Side-chain swaps in a minibinder against diamine acetyltransferase 1

The target is diamine acetyltransferase 1 from scallops (Pectinidae), and the sequence used may cover just one domain of the protein.

Target sequence: MTDYKIRPAVEDDVEEILRLIQEFTEYLHVKIPEQLETISERLRRDGFGEQKCFEYLVVEDTTAKTAEGKTVLLGFALYFYTYATLVGRIIYLEDLFLSEAYRGRGIGAKLFKTVAQIGTAHNCQKMQWVAHTWNKPSIEFYKKQGAVNMTEKEKWNIFQLTRPESEQLSKKQ

Starting binder, 64 residues: MTLEELFELEREAVRELDEALKNGDDERVEEVKKVLIEIYKAQAEILGLDPFEYLRIKFFFNFF

Predicted complex (target, then binder):
């Protein structure tokens, strides 16, 4: 039985977060599109530097350490704050990851609820995230918590411009 | 294979996954997940999407 603790990440946790992502990509047989060192540098800058863009929560295995005596992680959540003029502050949950071996034990739900608690403590008026339709058990869980599927209710689409497309747009005048 | 055929394969695999989960058949769950992963990678290719990001969304928010 694995005992665990959910806590804010520290910069040293980036190594374990990347290990979890590597385990995930190995399980999927896909490649990460960038060098891990580049990703590590960006995460440290943007998550732990002077002007943070996001926050991590981590799931710590309280019964294990690496050979170097460092913390072993089981999962993580990445969230950040956004804002809407007539709403106020919004907490946005971008990543919610749990190592495959530890799913089905209520850990993911606790991690999700912890993000909601952080949002409330920081006066957020909404919590937002996306979930793929494949993930039906999680979607049913979200509905039980009172979440509304905004795609079904209000027919919102999600749009993206990649950086090259954004650069082209900025040149049009 | 067309994107529509891949969506049909996905629906069939999801039904198999649901049944394997209900039956507690852990080996079958892993087999079907491998099938779904390949279906999603093929979907991402046709859609011109990065396969890691396409799969991340499907797996990152999975509690069960």
């Amino acid at each position: 039985m694995t005992d665990y603790k959910i806590r804010p990440a520290v910069e040293d946790d980036v190594e374990e977060i990347l290990r979890l992502i590597q385990e995930f990509t190995e399980y999927l047989h896909v490649k990460i599109p960038e060098q891990l060192e580049t990703i590590s540098e960006r995460l440290r800058r943007d998550g732990f530097g002077e002007q943070k863009c996001f926050e991590y929560l981590v799931v710590e295995d309280t019964t294990a350490k690496t050979a170097e005596g460092k913390t072993v992680l089981l999962g993580f959540a990445l969230y950040f704050y956004t804002y809407a003029t007539l709403v106020g502050r919004i907490i946005y949950l971008e990543d919610l990851f749990l190592s495959e071996a530890y799913r089905g034990r209520g850990i993911g739900a606790k991690l999700f609820k912890t993000v909601a608690q952080i949002g409330t403590a920081h006066n957020c008026q909404k919590m937002q995230w996306v979930a793929h339709t494949w993930n039906k058990p999680s979607i049913e869980f979200y509905k039980k918590q009172g979440a509304v599927n905004m795609t079904e209710k209000e027919k919102w689409n999600i749009f993206q411009l990649t950086r090259p497309e954004s650069e082209q747009l900025s040149k049009k005048q | 294979m067309t994107l529509e055929e891949l969506f049909e394969l996905e629906r069939e695999a999801v039904r198999e996954l649901d049944e394997a989960l209900k039956n507690g058949d852990d080996e079958r769950v892993e087999e079907v997940k491998k099938v779904l992963i390949e279906i999603y990678k093929a979907q991402a290719e046709i859609l011109g999407l990065d396969p890691f990001e396409y799969l991340r969304i499907k797996f990152f928010f999975n509690f069960f």

The site on the target spans a helix carrying F24, Y27 and L28, a strand running from L93 to F97, and a loop bearing H132 and W134 that leads into the helix from K136 to Y142. The binder has three helices and a tail at positions 60 to 64. All structures and rankings here are computed predictions, untested by experiment.

Each mutant is made from the incumbent, the best design so far, and compared with it. The starting binder is the first incumbent and cannot be placed reliably on the target.

K41→Y + F60→N ranks lower than the incumbent. The binder loses a positive charge in its second helix and an aromatic ring in its tail, but neither version has a dependable pose, so contacts cannot explain the drop.

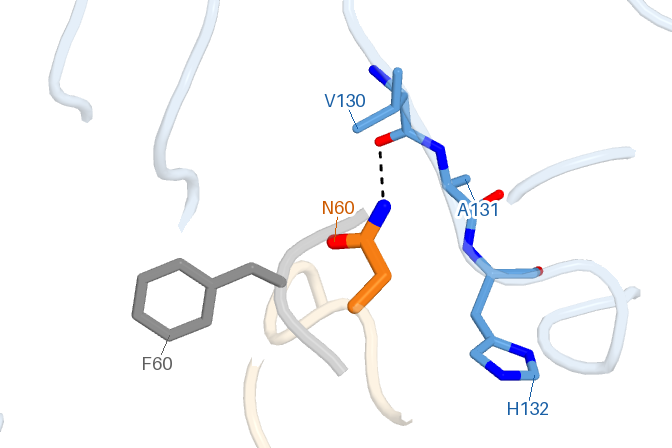
Binder swap F60→N near target V130, A131 and H132, with the old binder laid onto the new pose, the old side chain gray, the new one orange and target residues blue. In every panel, a dashed line is a polar contact in that particular model; the discussion ignores those that don't recur across predictions.

F52→N + F63→Y also ranks lower. Phenylalanines in the third helix and the tail both give way to more polar residues. The placement remains uncertain, and either swap could be responsible.

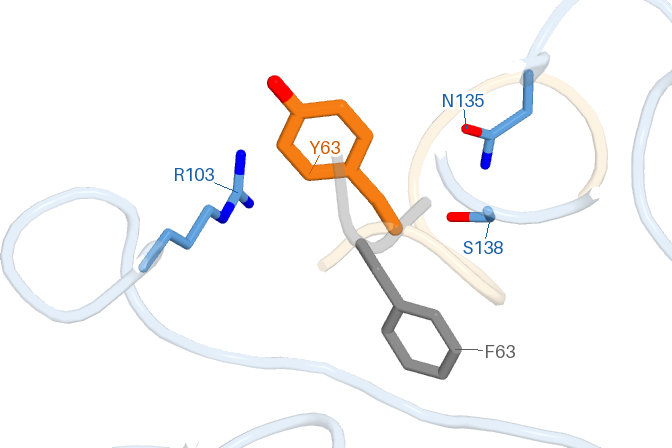
Binder swap F63→Y near target R103, N135 and S138, with the old binder overlaid on the new pose.

With I37→F + F52→D, the design ranks lower. This mutant enlarges a hydrophobic side chain in the second helix and replaces a ring with a negative charge in the third, without settling on a pose.

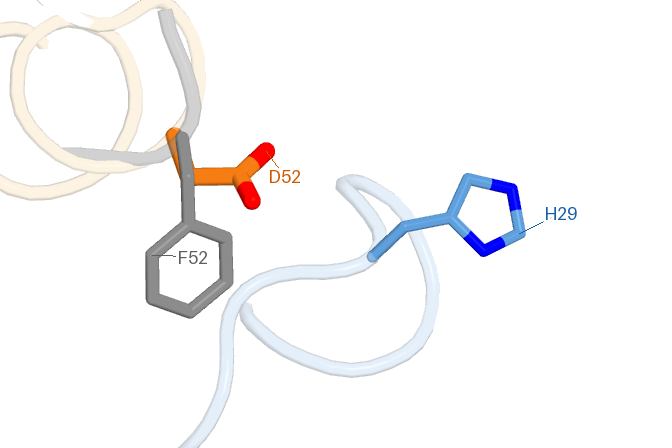
Binder swap F52→D beside target H29, with the old binder overlaid on the new pose.

The mutant E30→Y + F61→V ranks below the incumbent. An acid in the second helix becomes aromatic, and a tail ring shrinks to a short, branched side chain. There are no trustworthy contacts to compare.

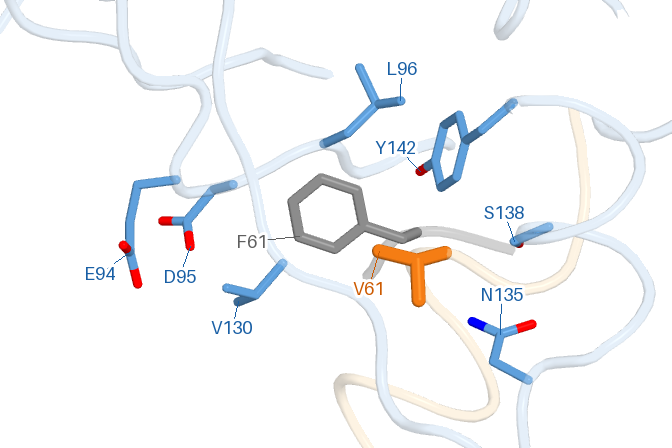
Binder swap F61→V among target E94, D95, L96 and Y142.

R56→P + N62→S ranks lower as well. Proline lacks a backbone amide hydrogen and may disturb the binder's third helix, though that is an inference from general chemistry and the tail changes too.

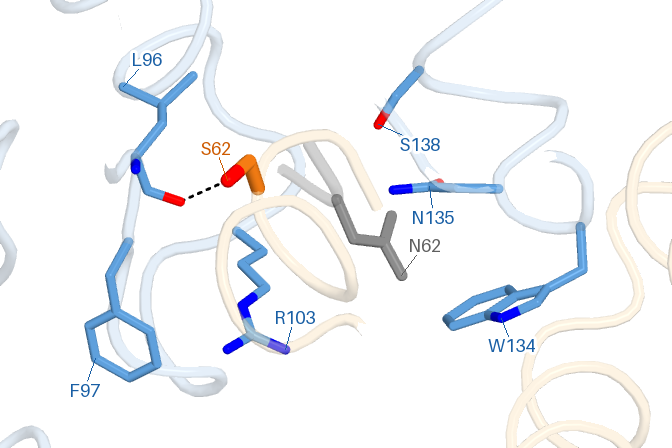
Binder swap N62→S near target R103, W134, N135 and S138.

The single swap E10→Y lowers the ranking. Trading glutamate for a bulky ring in the first helix is the only change, but with the binder's position unresolved, the reason is unclear.

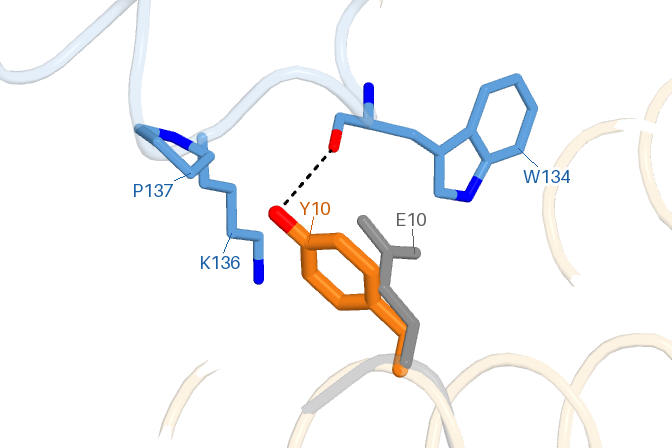
Binder swap E10→Y near target W134, K136 and P137, with the old binder overlaid on the new pose.

E10→D + D50→N ranks about level with the incumbent and is not kept. Both swaps are conservative, one shortening an acid and the other making a loop acid neutral, and the docking stays ambiguous.

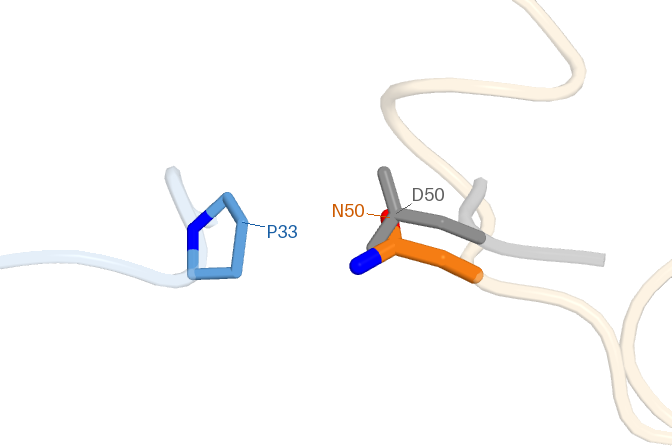
Binder swap D50→N beside target P33.

F61→L ranks lower. This tail position remains hydrophobic while losing its flat ring, and no reliable pose emerges to show why that hurts.

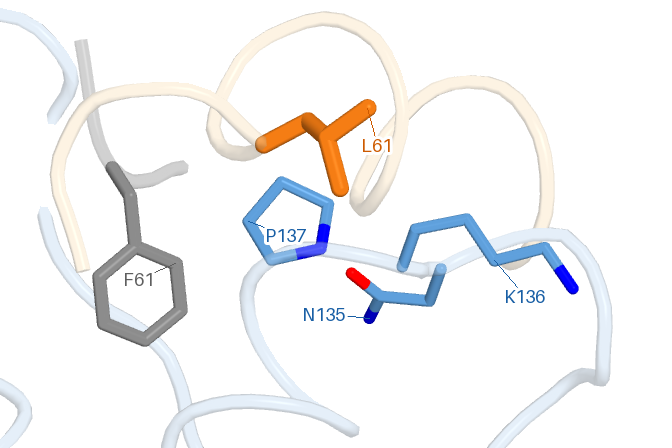
Binder swap F61→L near target N135, K136 and P137, with the old binder overlaid on the new pose.

For R56→K + F64→H, the result is again a lower rank. Lysine keeps the third helix's charge with less capacity for hydrogen bonding, while histidine makes the last residue more polar. Neither can be tied to a definite contact.

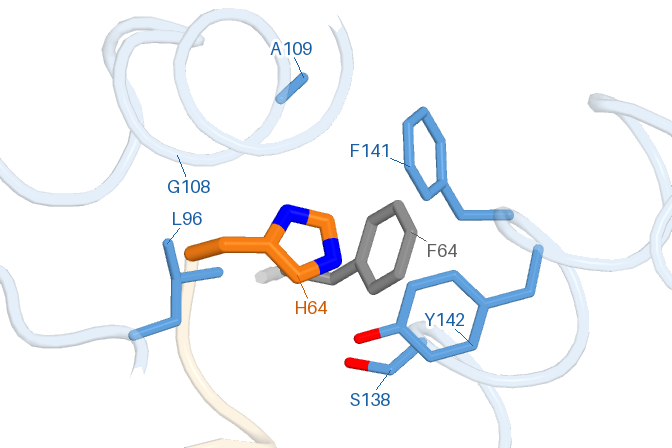
Binder swap F64→H near target L96, G108, F141 and Y142, with the old binder overlaid on the new pose.

F59→I + N62→Y ranks lower. A ring leaves the end of the third helix and another appears in the tail, yet how the binder meets the target remains in doubt.

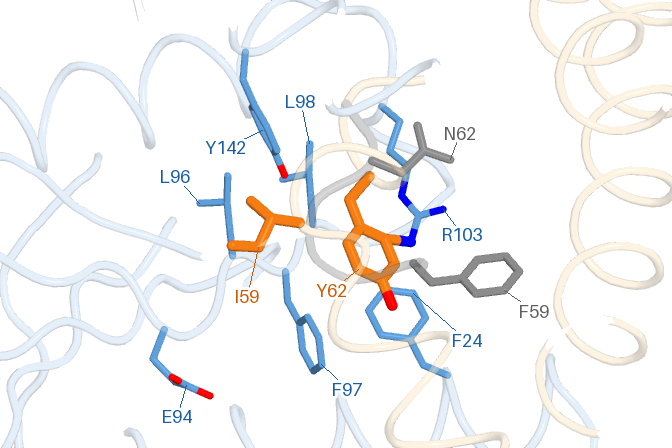
Binder swaps F59→I + N62→Y near target F24, E94, F97 and R103.

The pair E10→N + F60→V also ranks beneath the incumbent. It removes a charge from the first helix and hydrophobic bulk from the tail, with no firm pose to account for the decline.

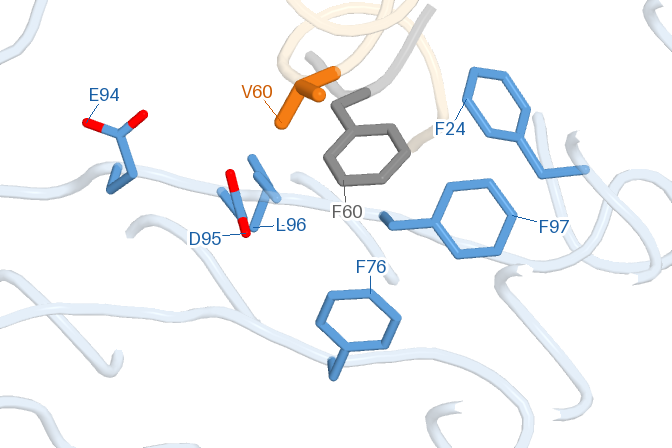
Binder swap F60→V among target F24, F76, D95 and F97.

V14→N + K33→R ranks lower. A small hydrophobic residue in the first helix turns polar, and one basic residue replaces another in the second. The placement is again too uncertain to interpret.

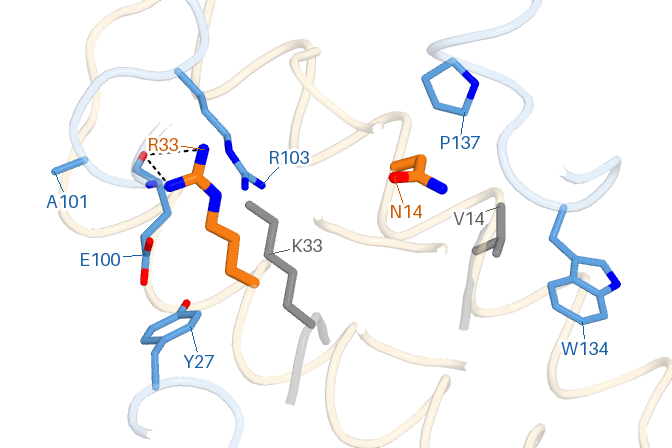
Binder swaps V14→N + K33→R near target Y27, E100, R103 and W134.

F52→Y leaves the ranking essentially unchanged. The added hydroxyl seems tolerated in the third helix but does not resolve the pose, and the starting binder remains the incumbent.

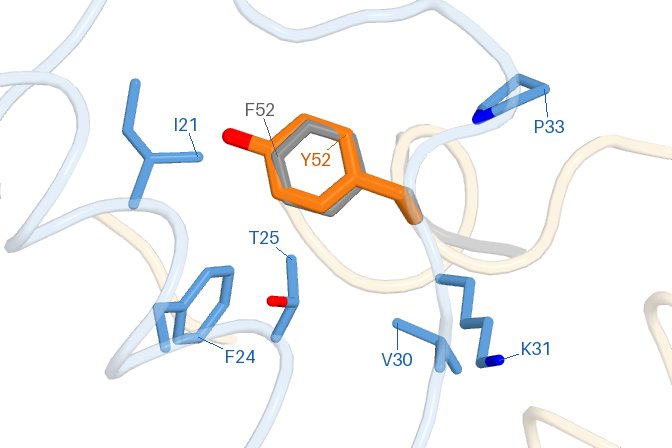
Binder swap F52→Y among target I21, F24, T25, V30 and P33.

I57→K + F61→L ranks far higher and becomes the incumbent, now with a well-defined pose. Binder L61 nestles against target L93, L96 and W129, a hydrophobic patch suited to leucine, while its backbone hydrogen bonds to the backbone of target L96 and to target Y142. Binder K57, in the third helix, only grazes target H132 and Q160.

Those contacts make it tempting to credit the leucine, but F61→L alone ranks lower on the same background. Adding I57→K therefore makes the difference, although its sparse contacts do not explain how. Replacing a hydrophobic side chain with a charged one may discourage competing arrangements. Whether the lysine would help without the leucine is untested.

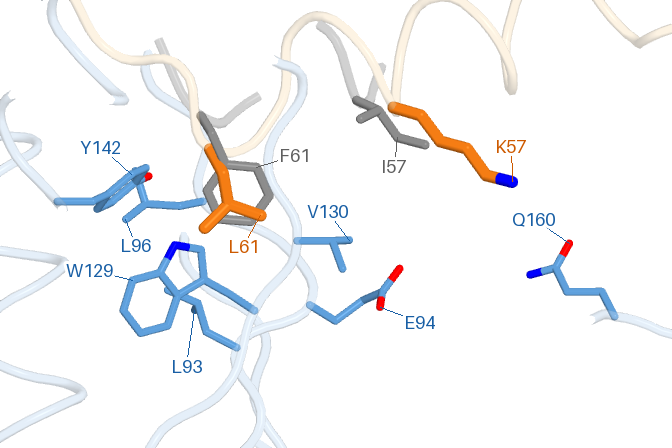
Binder swaps I57→K + F61→L with target L93, L96, W129, Y142 and Q160.

Y40→W ranks higher and is carried forward. Both the old and new rings, in the binder's second helix, rest against target W134, and the larger indole probably covers it more fully. Elsewhere, binder D18 gains a salt bridge to target K136 and binder F59 comes against target L28, so some of the benefit may come from a small adjustment of the whole interface.

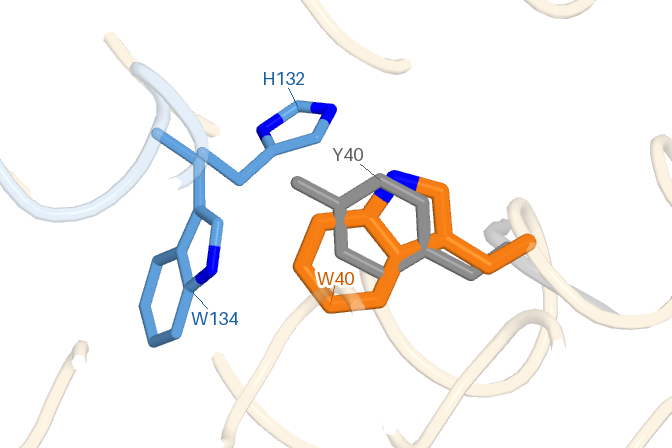
Binder swap Y40→W beside target H132 and W134.

With I37→G + R56→L, the design ranks far lower and the incumbent stays. Binder I37, in the second helix, lies against target Y27 and L28, whereas glycine keeps no lasting contact and may also loosen the helix. Binder R56, in the third helix, forms salt bridges with target E94 and D95. Leucine cannot pair with those acids and leans on target F24 and T25 instead.

Binder F52 also loses touch with target F24 and V30, and binder F60 with target F24. A new hydrogen bond from the backbone of binder L61 to target N135 does not make up for this. Both swaps remove plausible supports, and their shares of the damage cannot be separated.

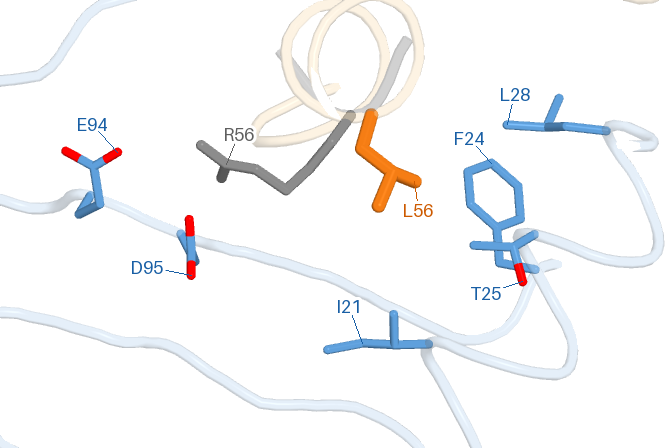
Binder swap R56→L near target F24, T25, E94 and D95.

L17→F + F60→W ranks higher, and both swaps join the incumbent. In the first helix, binder F17 keeps the leucine's contact with target W134 and extends to P137. In the tail, binder W60 retains the phenylalanine's contacts with target F24, F76, D95 and F97 and reaches I21 as well. Each larger side chain seems to cover spare hydrophobic surface, though neither is tested alone.

Nearby contacts shift too. Binder K58 now lies against target W134 as binder F59 and N62 leave it, and the backbones of binder N62 and F64 gain hydrogen bonds to target R103.

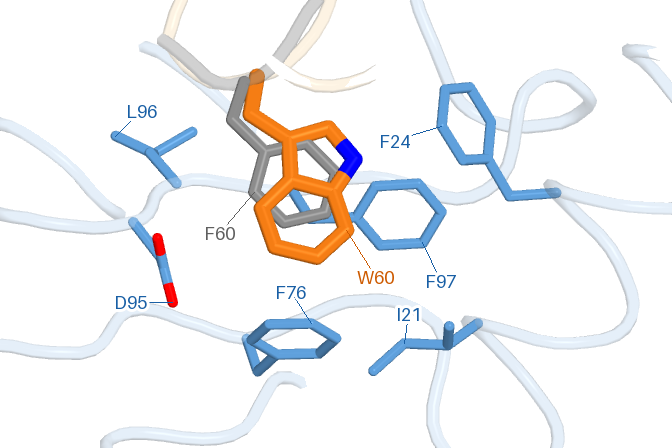
Binder swap F60→W among target I21, F24, F76, D95 and F97.

The mutant K41→E + K58→S ranks far lower and is set aside. In the incumbent, K41 in the binder's second helix hydrogen bonds to the backbone of target L28 and H29 and touches V30. Binder K58, in the third helix, lies along target H132 and W134, hydrogen bonding to the former and, through its backbone, to the latter.

After the swaps, the binder can no longer be placed with confidence. Glutamate cannot donate hydrogen bonds to backbone carbonyls as lysine does, and serine is probably too short to reproduce lysine's packing. Either loss, or both, could explain the fall.

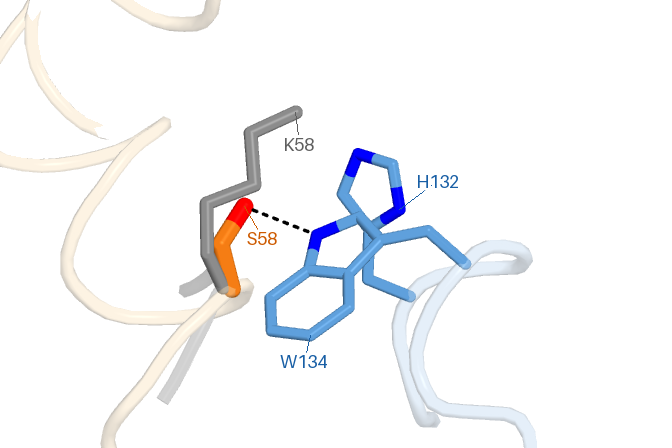
Binder swap K58→S beside target H132 and W134.

N62→D ranks far lower and is not kept. In the binder's tail, the asparagine hydrogen bonds to the backbone of target H132 and sits against N135 and S138. Aspartate loses the bond to target H132, while gaining a salt bridge with R103 and a hydrogen bond to N135.

Despite a few other new contacts, the backbone of binder F63 loses its bond to target S138, that of binder F64 loses its bond to target R103, and binder K58 stops packing against target W134. The likely reading is that asparagine's amide, a hydrogen bond donor that aspartate lacks, holds the tail in place, and a new salt bridge is a poor substitute.

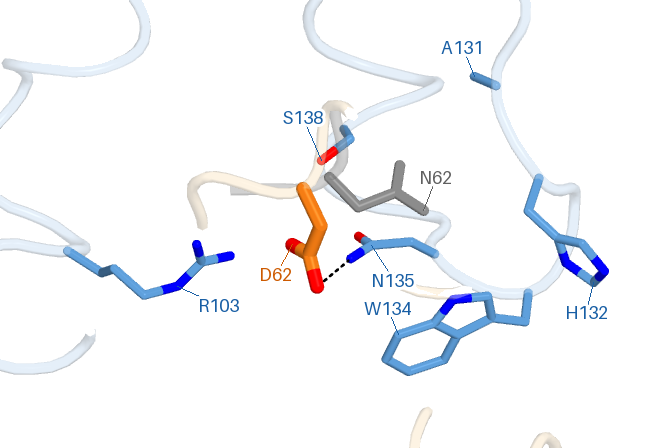
Binder swap N62→D among target R103, H132, N135 and S138.

The best design overall carries L17→F + Y40→W + I57→K + F60→W + F61→L. It ranks far higher than the start, and its interface is predicted with confidence.

Final binder: MTLEELFELEREAVREFDEALKNGDDERVEEVKKVLIEIWKAQAEILGLDPFEYLRKKFWLNFF

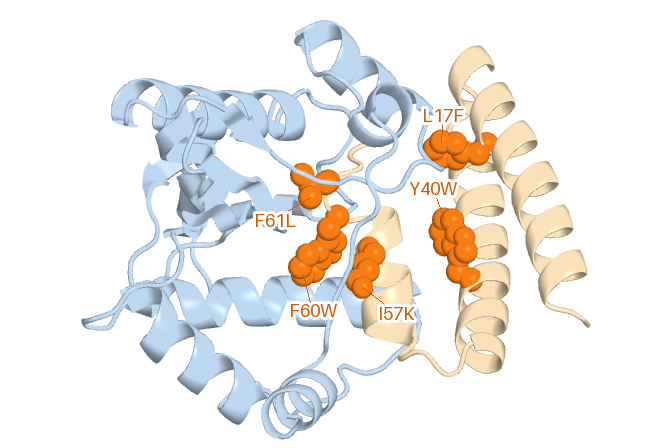
The whole final complex, with the target pale blue, the binder pale orange and the side chains that differ from the start as orange spheres.

The predictions favor a binder whose tail offers both hydrophobic side chains and backbone hydrogen bonds. That means a large aromatic at binder position 60 against target F24, F76 and F97, leucine at 61 against the target strand when accompanied by lysine at 57, and a neutral amide at 62. Binder F63 and F64 extend the modelled packing to target F141. On the binder's helices, the predictions favor tryptophan at 40 and, in combination with W60, phenylalanine at 17, with both helix positions meeting target W134.

On the less certain evidence of paired swaps, they also favor keeping a hydrophobic residue at binder position 37 against target Y27 and L28, arginine at 56 facing target D95, and lysines at 41 and 58. The changes to avoid are stripping out these long basic side chains, shrinking the helical packing residues, and putting aspartate at 62, even though it offers a salt bridge.